# Fitting a nanobody to the helices of SSP1677

The surface in question on UPF0358 protein SSP1677 is built from helices. It mixes acidic side chains with polar, aromatic and aliphatic ones, so a binder covering it meets charged and oily groups close together.

Target sequence: MEKNQKINNAAYDQLNKDADRILQLIKVQMDNLTLPQCPLYEEVLDTQMFGLQKEVDFAVQLGLVDREVGKDLMLRLEKELSKLHDAFTNV

Starting nanobody (VHH): QLQLQESGPGLVKPSETLSLTCTVSGGSISLFIYYWGWIRQPPGKGLEWIGHISYDGDTNYNPSLENRVTISVDTSKNQFSLKLSSVTAADTAVYYCAREFGTSGRISHRGQGTLVTVSS

This is the structural model for those sequences.
Amino acid sequence: MEKNQKINNAAYDQLNKDADRILQLIKVQMDNLTLPQCPLYEEVLDTQMFGLQKEVDFAVQLGLVDREVGKDLMLRLEKELSKLHDAFTNV
Amino acid sequence: QLQLQESGPGLVKPSETLSLTCTVSGGSISLFIYYWGWIRQPPGKGLEWIGHISYDGDTNYNPSLENRVTISVDTSKNQFSLKLSSVTAADTAVYYCAREFGTSGRISHRGQGTLVTVSS
């Protein structure tokens, strides 16, 4: 029974690590807005976001992570992705 | 790369239903952070948001149109659609489909647009 808290903490930590990796991809793009952009970069980011969405859904369904915690993690990433998109489209 | 393409009749008679489909390619309609929307621009006027739908079927409509609008999604075809009932000449516009960010409502991509004329 007490292993459940250790598993829950590990699941949340892994989700945060995966989210931070995506955040770094977004930050790299933000820091390099003036460089030529690969047309597929948005597809790469969308694919990463979709993968994380599936990880979060799995963890929430198994009760390892609260629904609201998983939602907030995904919305943090969406907010940064939206900022990146706005930066590309405002030039 | 993501592309959105509108399709449907360019001429609709008054009182009938305007029906358009947006086909999404180069990306998946099922990514939850995006909403799929319809926007129109009447000749010589600004853009008017019609409404949007999420991949799982949640909709929000412009209150001025909500009684006449139905937006639907078909994830198996990677498409979403617009039906606007009881049209009049005021519904003549260029119609665009669009991908929106869910938190901000900003448009990430927009189709080329299709002119729909309501005329007898």
């Amino acid at each position: 029974m007490e292993k459940n808290q250790k598993i829950n903490n590990a699941a949340y930590d892994q989700l945060n690590k995966d989210a931070d990796r995506i955040l770094q991809l977004i930050k790299v793009q933000m820091d390099n807005l003036t460089l030529p952009q690969c047309p597929l970069y948005e597809e790469v980011l969308d694919t990463q976001m979709f993968g994380l969405q599936k990880e979060v859904d799995f963890a929430v369904q198994l009760g390892l992570v609260d629904r609201e915690v998983g939602k907030d993690l995904m919305l943090r990433l969406e907010k940064e992705l939206s900022k990146l998109h706005d930066a590309f489209t405002n030039v | 790369q993501l592309q959105l393409q509108e399709s449907g009749p360019g001429l609709v008679k008054p009182s009938e239903t305007l029906s358009l489909t947006c086909t999404v390619s180069g990306g998946s309609i099922s990514l939850f952070i995006y909403y799929w929307g319809w926007i129109r621009q009447p000749p010589g006027k600004g853009l008017e948001w019609i409404g949007h739908i999420s991949y799982d079927g949640d909709t929000n409509y412009n209150p001025s149109l909500e009684n006449r609008v139905t937006i639907s999604v078909d994830t198996s075809k990677n498409q979403f659609s617009l039906k606007l009932s009881s049209v009049t000449a005021a519904d003549t516009a260029v119609y665009y489909c669009a991908r929106e960010f869910g938190t901000s409502g900003r448009i990430s991509h927009r189709g080329q647009g299709t002119l729909v004329t309501v005329s007898s």

All structures and binding outcomes here come from computed models of the complex, not from measurements. Each variant is made from, and compared with, the incumbent, the best design so far. Numbering runs sequentially along each chain rather than following an antibody scheme, and CDR1, CDR2 and CDR3 are the nanobody's binding loops.

## CDR1 and the far end of CDR3

The first variant pairs p.Ile33Leu in CDR1 with p.Ser108Arg in CDR3, and is predicted to be deleterious. Neither it nor the starting design can be placed reliably on the target, so contacts cannot explain the difference. The starting design stays.

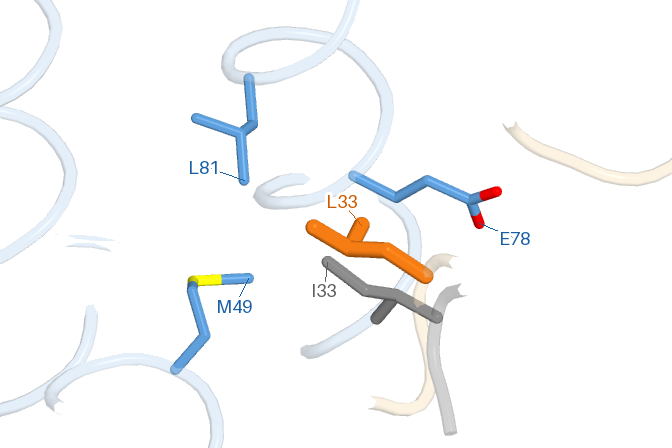
The p.Ile33Leu site, with the old side chain gray, the new one orange, and target Met49, Glu78 and Leu81 blue. Dashes in these pictures mark polar contacts in a single prediction; the text counts only contacts that most of the models share.

With p.Phe32Arg and p.Ser108Asp, in the same loops, predicted affinity increases. A defined pose emerges: binder Arg32 lies against target Phe50 and makes a backbone hydrogen bond to target Asp46, while binder Asp108 hydrogen-bonds to target His85. Arginine suits an aromatic neighbour and carboxylates pair well with histidine, so either substitution could be responsible. Both are carried forward.

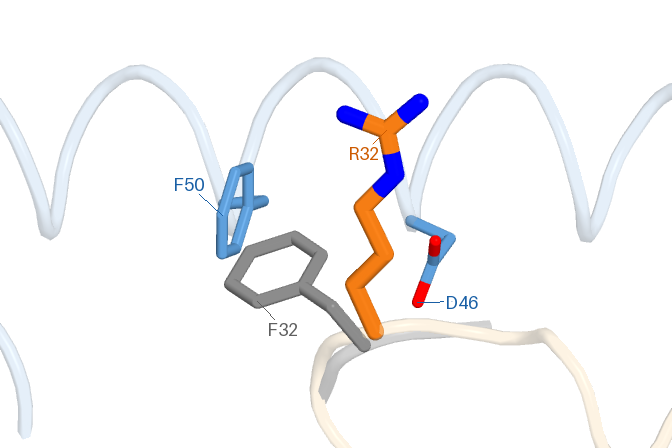
Superimposed designs show p.Phe32Arg beside target Asp46 and Phe50.

## Around the target's Glu42 and Glu78

Combining p.Leu31Pro in CDR1 with p.Arg99Lys in CDR3 is predicted to weaken binding greatly. In the incumbent, Leu31 rests against target Glu42, Glu43 and Asp46, and Arg99 forms a salt bridge with that Glu42. The variant has no dependable placement and is dropped. Proline may distort the loop, and lysine keeps the charge but lacks arginine's reach.

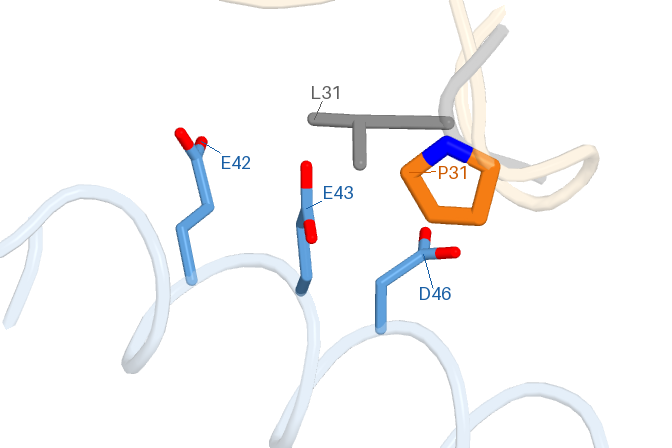
An overlay shows p.Leu31Pro near target Glu42, Glu43 and Asp46.

The CDR3 substitutions p.Arg99Gln and p.Phe101Trp make the modelled interface deteriorate sharply. Glutamine cannot form the salt bridge to target Glu42, and tryptophan adds bulk where binder Phe101 meets target Glu78, Leu81 and His85. The pose becomes uncertain, and neither substitution is kept.

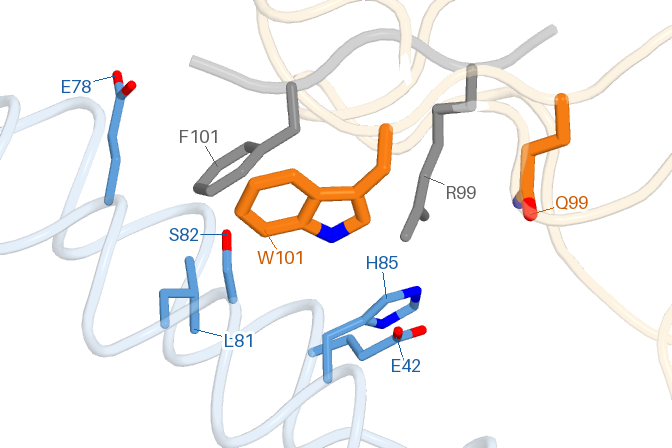
Substitutions p.Arg99Gln and p.Phe101Trp with target Glu42, Glu78, Leu81, Ser82 and His85.

A variant carrying p.Tyr55Leu in CDR2 and p.Thr103Lys in CDR3 is predicted to bind more weakly. The incumbent's Tyr55 touches target Phe50, and its Thr103 hydrogen-bonds to target Glu78 through both backbone and side chain. Lysine near a glutamate looks attractive, yet no credible complex results, and the incumbent stands.

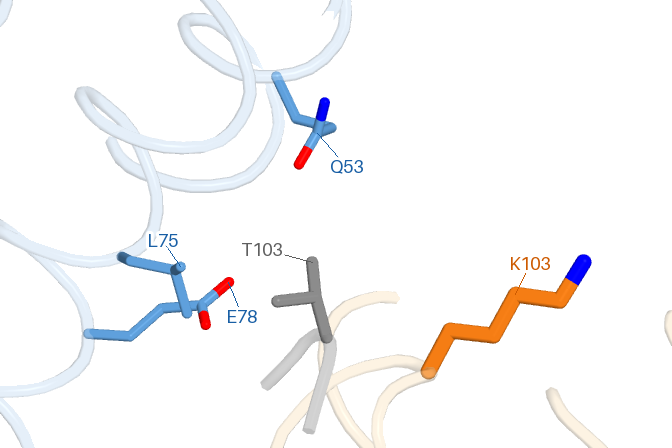
Overlaid designs show p.Thr103Lys among target Gln53, Leu75 and Glu78.

Next come p.Leu31Asp and p.Thr103Pro, and predicted affinity decreases steeply. The variant lacks a clear binding mode and is discarded. Aspartate would put negative charge beside target Glu42, Glu43 and Asp46, while proline removes the backbone NH that probably bonds to target Glu78. Either could account for the loss.

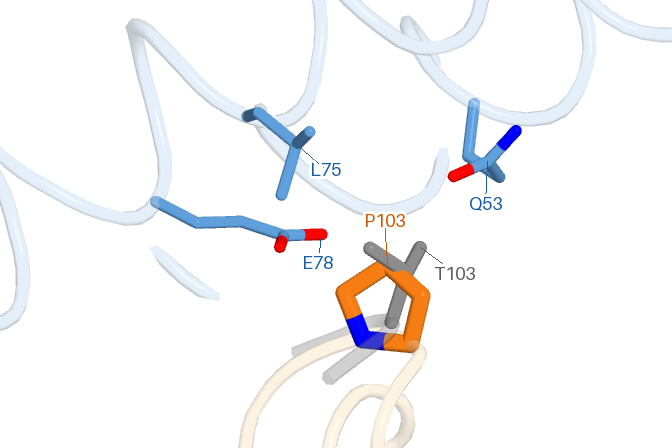
An overlay of p.Thr103Pro with target Gln53, Leu75 and Glu78.

With p.Tyr55Val and p.Thr103Ile, the modelled interface improves greatly. Binder Val55 gives up tyrosine's contact with target Phe50 and finds no lasting partner. Binder Ile103 loses threonine's side-chain hydrogen bond but keeps the backbone one, and nestles among target Lys71, Met74, Leu75 and Glu78. Nearby, binder Gly102 and Ser104 gain backbone hydrogen bonds to that glutamate, and binder Phe101 reaches target Ser82.

A better-seated CDR3 is a plausible cause, although valine's share cannot be separated out. Both substitutions enter the incumbent.

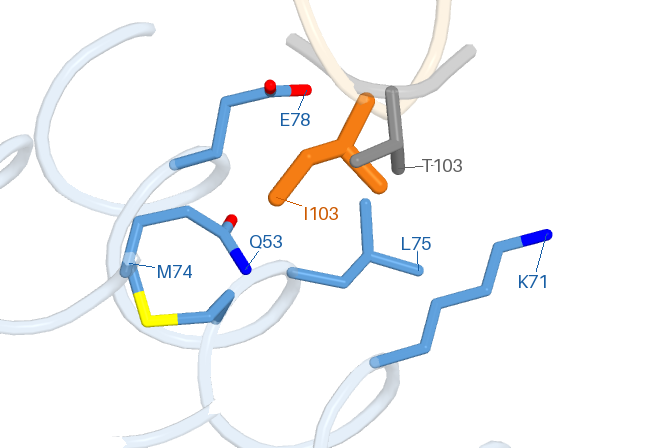
Substitution p.Thr103Ile amid target Gln53, Lys71, Met74, Leu75 and Glu78.

## The loops facing the target's Phe50 and His85

On its own, p.Arg32Ser is predicted to be strongly deleterious. The incumbent's Arg32 contacts target Asp46 and Phe50, whereas the serine variant cannot be positioned with confidence. Serine could in principle make the same backbone bond, which suggests that arginine's side chain matters, perhaps by covering the ring or complementing the acidic surroundings. Arginine stays.

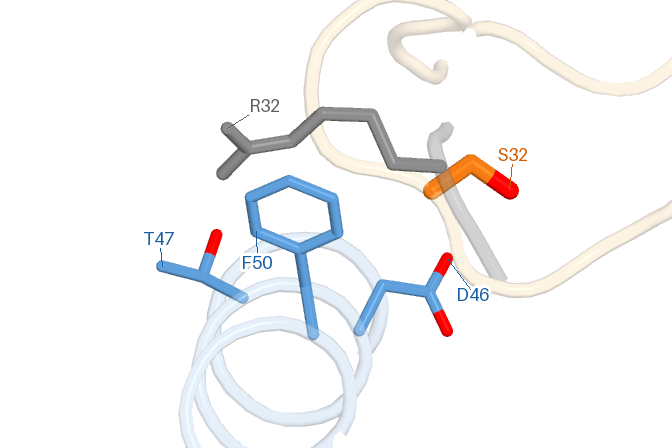
Substitution p.Arg32Ser next to target Asp46, Thr47 and Phe50.

In CDR3, p.Gly102Asp with p.Asp108Asn is predicted to weaken binding severely. The pose is no longer trustworthy, and the pair is rejected. Binder Gly102 has a backbone bond to target Glu78, so an aspartate there may be repelled. Asparagine at 108, meanwhile, removes the charge from a partner of target His85.

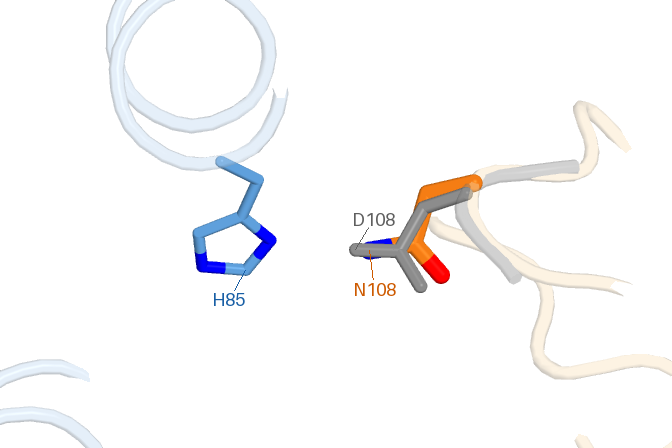
Superimposed designs show p.Asp108Asn beside target His85.

The CDR1 pair p.Arg32Ala and p.Ile33Ala brings a large decrease in predicted affinity. Both alanines keep backbone bonds to target Asp46 and still touch target Phe50, and new contacts even appear with target Gln53 and Thr89. However, binder Leu31 loses target Glu43, binder Gly102 loses its bond to target Glu78, and binder Ile103 leaves target Leu75. The small side chains probably bury too little surface, and the incumbent is unchanged.

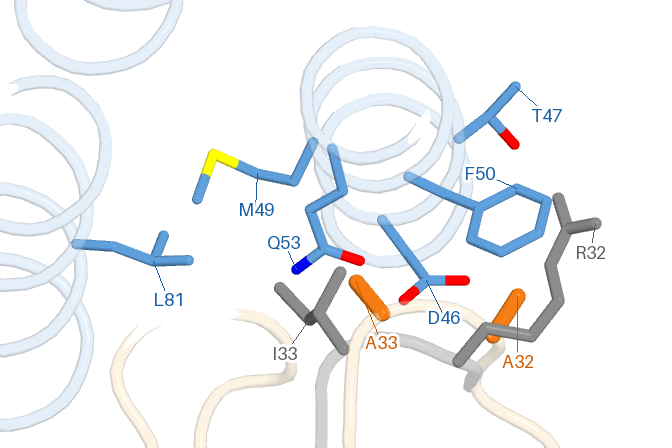
Substitutions p.Arg32Ala and p.Ile33Ala with target Asp46, Met49, Phe50 and Gln53.

When p.Arg32Lys accompanies p.Phe101Arg, the nanobody is predicted to bind far more weakly. No reliable complex remains, and the variant is set aside. Lysine lacks arginine's flat guanidinium group, which may matter beside target Phe50. At binder position 101, a flexible charged chain may be a poor replacement for the ring lying across target Glu78, Leu81, Ser82 and His85.

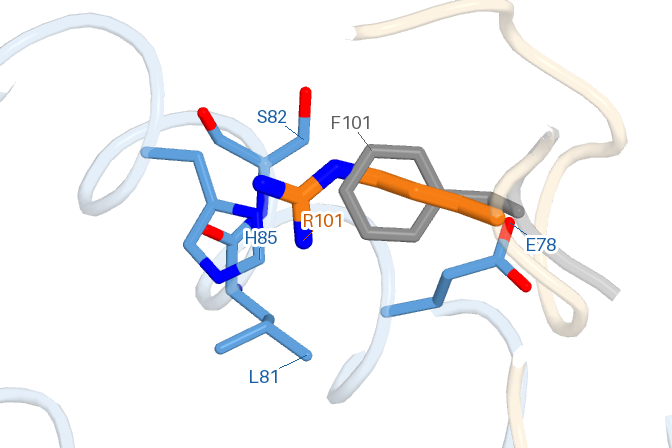
An overlay places p.Phe101Arg by target Glu78, Leu81, Ser82 and His85.

The single substitution p.Ile33Tyr is predicted to be beneficial. Isoleucine sits against target Asp46, Met49 and Phe50. Tyrosine retains the backbone bond to Asp46 and the Met49 contact, and extends to target Gln53, Met74 and Glu78, hydrogen-bonding to the last. Its long ring and polar tip seem suited to spanning these helical stretches.

Elsewhere, binder Ile103 trades side-chain contact with target Glu78 for Gln53, binder Gly102 loses its bond to that glutamate, and binder Arg106 loses a salt bridge with target Asp86. The gains apparently outweigh these costs, and Tyr33 is adopted.

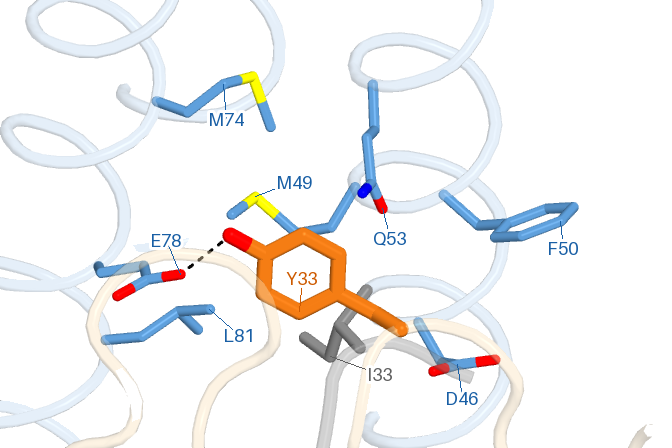
Substitution p.Ile33Tyr among target Asp46, Met49, Phe50, Gln53, Met74 and Glu78.

Restoring two starting residues through p.Arg32Phe and p.Asp108Ser makes the modelled interface deteriorate badly. The nanobody shifts: its Phe32 meets target Gln53 and Lys71 instead of Asp46 and Phe50, and its Ser108 does not hold target His85. Binder Leu31 and Tyr33 also lose their contacts with target Asp46. A new salt bridge from binder Asp56 to target Arg67 evidently fails to compensate, so the incumbent remains.

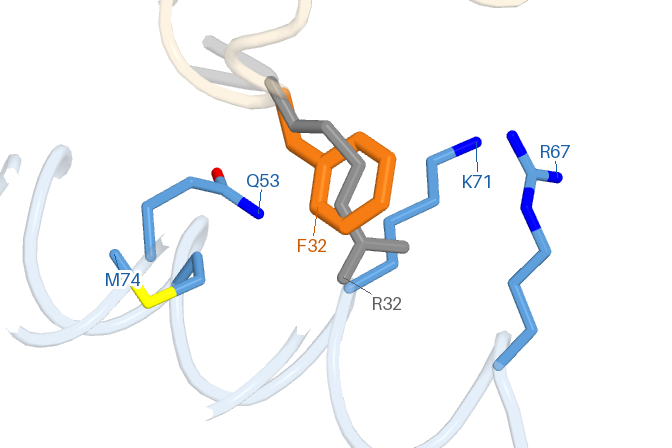
Overlaid designs show p.Arg32Phe with target Gln53, Arg67, Lys71 and Met74.

## From the middle of CDR3 to the flanking contacts

Together, p.Gly102Pro and p.Ile103Asn are predicted to strengthen binding. Binder Pro102, like the glycine before it, only grazes target Glu78, so any contribution may come from stiffening the loop. Binder Asn103 loses target Lys71 but stays against target Met74 and Leu75. It keeps the backbone bond to target Glu78 and adds side-chain hydrogen bonds to that residue and target Gln53. An amide appears to suit this partly polar site, though neither substitution is tested alone. Both are kept.

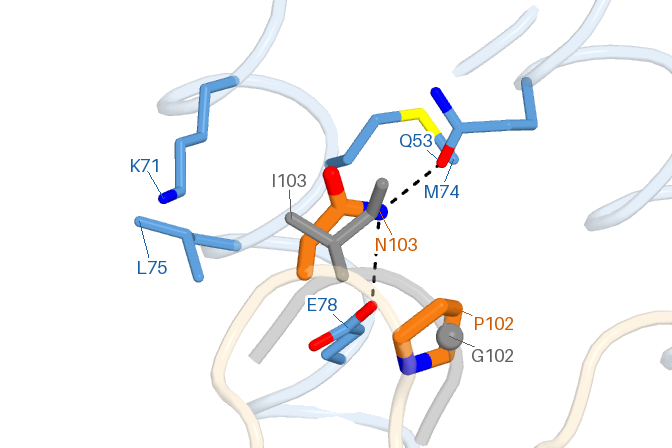
Substitutions p.Gly102Pro and p.Ile103Asn near target Gln53, Lys71, Met74, Leu75 and Glu78.

With p.Leu31His and p.Tyr34Ser in CDR1, predicted affinity decreases. Binder His31 retains leucine's contact with target Asp46 but not Glu42, and Ser34 appears too short to reproduce tyrosine's hydrogen bond and packing with target His85. Binder Asn103 also loses a hydrogen bond to target Glu78. Despite new contacts with target Phe50 and Ser82, the variant is dropped.

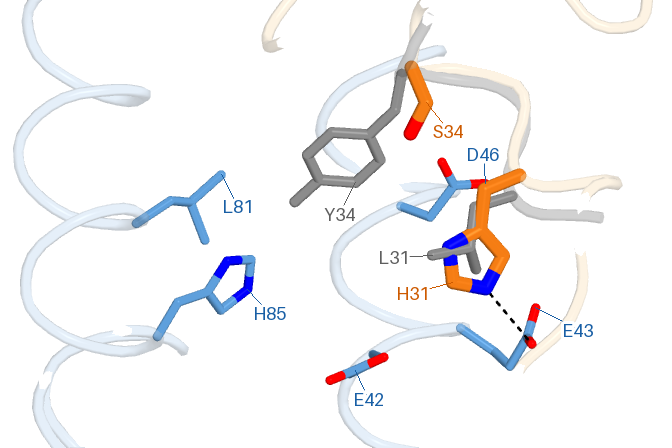
Substitutions p.Leu31His and p.Tyr34Ser with target Glu42, Glu43, Asp46, Leu81 and His85.

The CDR3 combination of p.Phe101Trp and p.Asp108Pro is predicted to be deleterious. Tryptophan touches the same target residues as phenylalanine, so its bulk brings no new partner, while proline forfeits aspartate's hydrogen bond to target His85. That loss is the visible difference, but the larger ring may also carry a cost. Neither is retained.

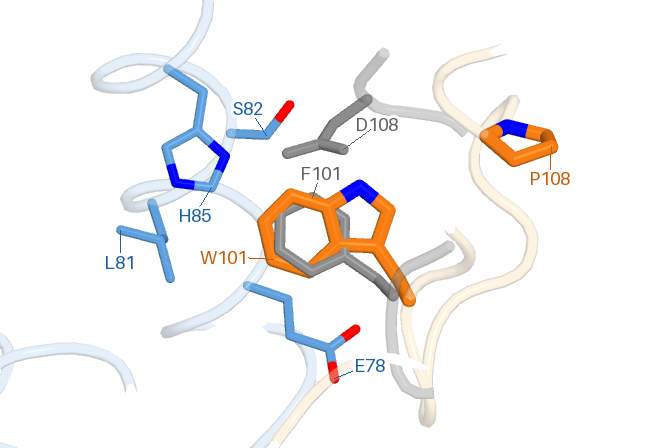
Substitutions p.Phe101Trp and p.Asp108Pro beside target Glu78, Leu81, Ser82 and His85.

## The interface as a whole

The best design carries p.Phe32Arg, p.Ile33Tyr, p.Tyr55Val, p.Gly102Pro, p.Thr103Asn and p.Ser108Asp relative to the start. It has a confidently modelled interface and is predicted to bind far more tightly than the starting nanobody.

Final sequence: QLQLQESGPGLVKPSETLSLTCTVSGGSISLRYYYWGWIRQPPGKGLEWIGHISVDGDTNYNPSLENRVTISVDTSKNQFSLKLSSVTAADTAVYYCAREFPNSGRIDHRGQGTLVTVSS

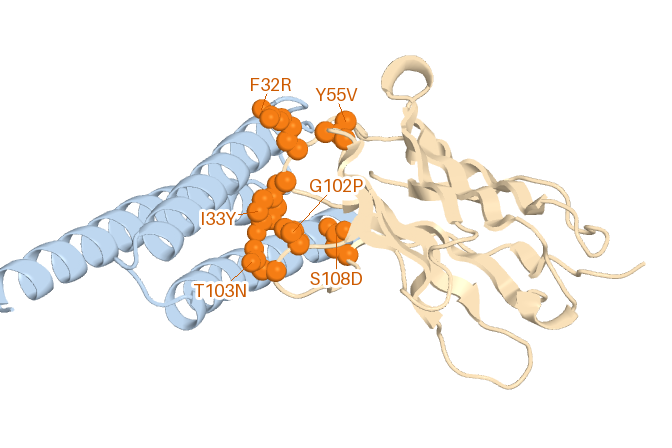
The final complex, with the target pale blue, the binder pale orange, and side chains that differ from the start as orange spheres.

The predictions favor a binder that grips this surface with CDR1 and CDR3. In CDR1, they favor leucine at 31 against target Glu42 and Asp46, arginine at 32 by target Phe50, tyrosine at 33 reaching from target Met49 to Glu78, and tyrosine at 34 against target His85. Positions 32 and 33 have the cleanest evidence, since each is changed alone.

In CDR3, where the evidence comes from paired substitutions, the models prefer arginine at 99 for target Glu42, phenylalanine at 101 over target Leu81 and His85, and aspartate at 108 for that same histidine. Position 103 seems to want an uncharged side chain that fits against target Met74 and Leu75 while preserving the backbone bond to target Glu78, with asparagine next to Pro102 faring best. In the final model, binder Ser104 also bonds to that glutamate, and binder Arg106 again pairs with target Asp86.

The predictions argue against shrinking binder residues 32 to 34, replacing Arg32 or Arg99 even with lysine, putting proline at 31, 103 or 108, and adding aspartate at 31 or 102, where it would face the target's own acidic side chains.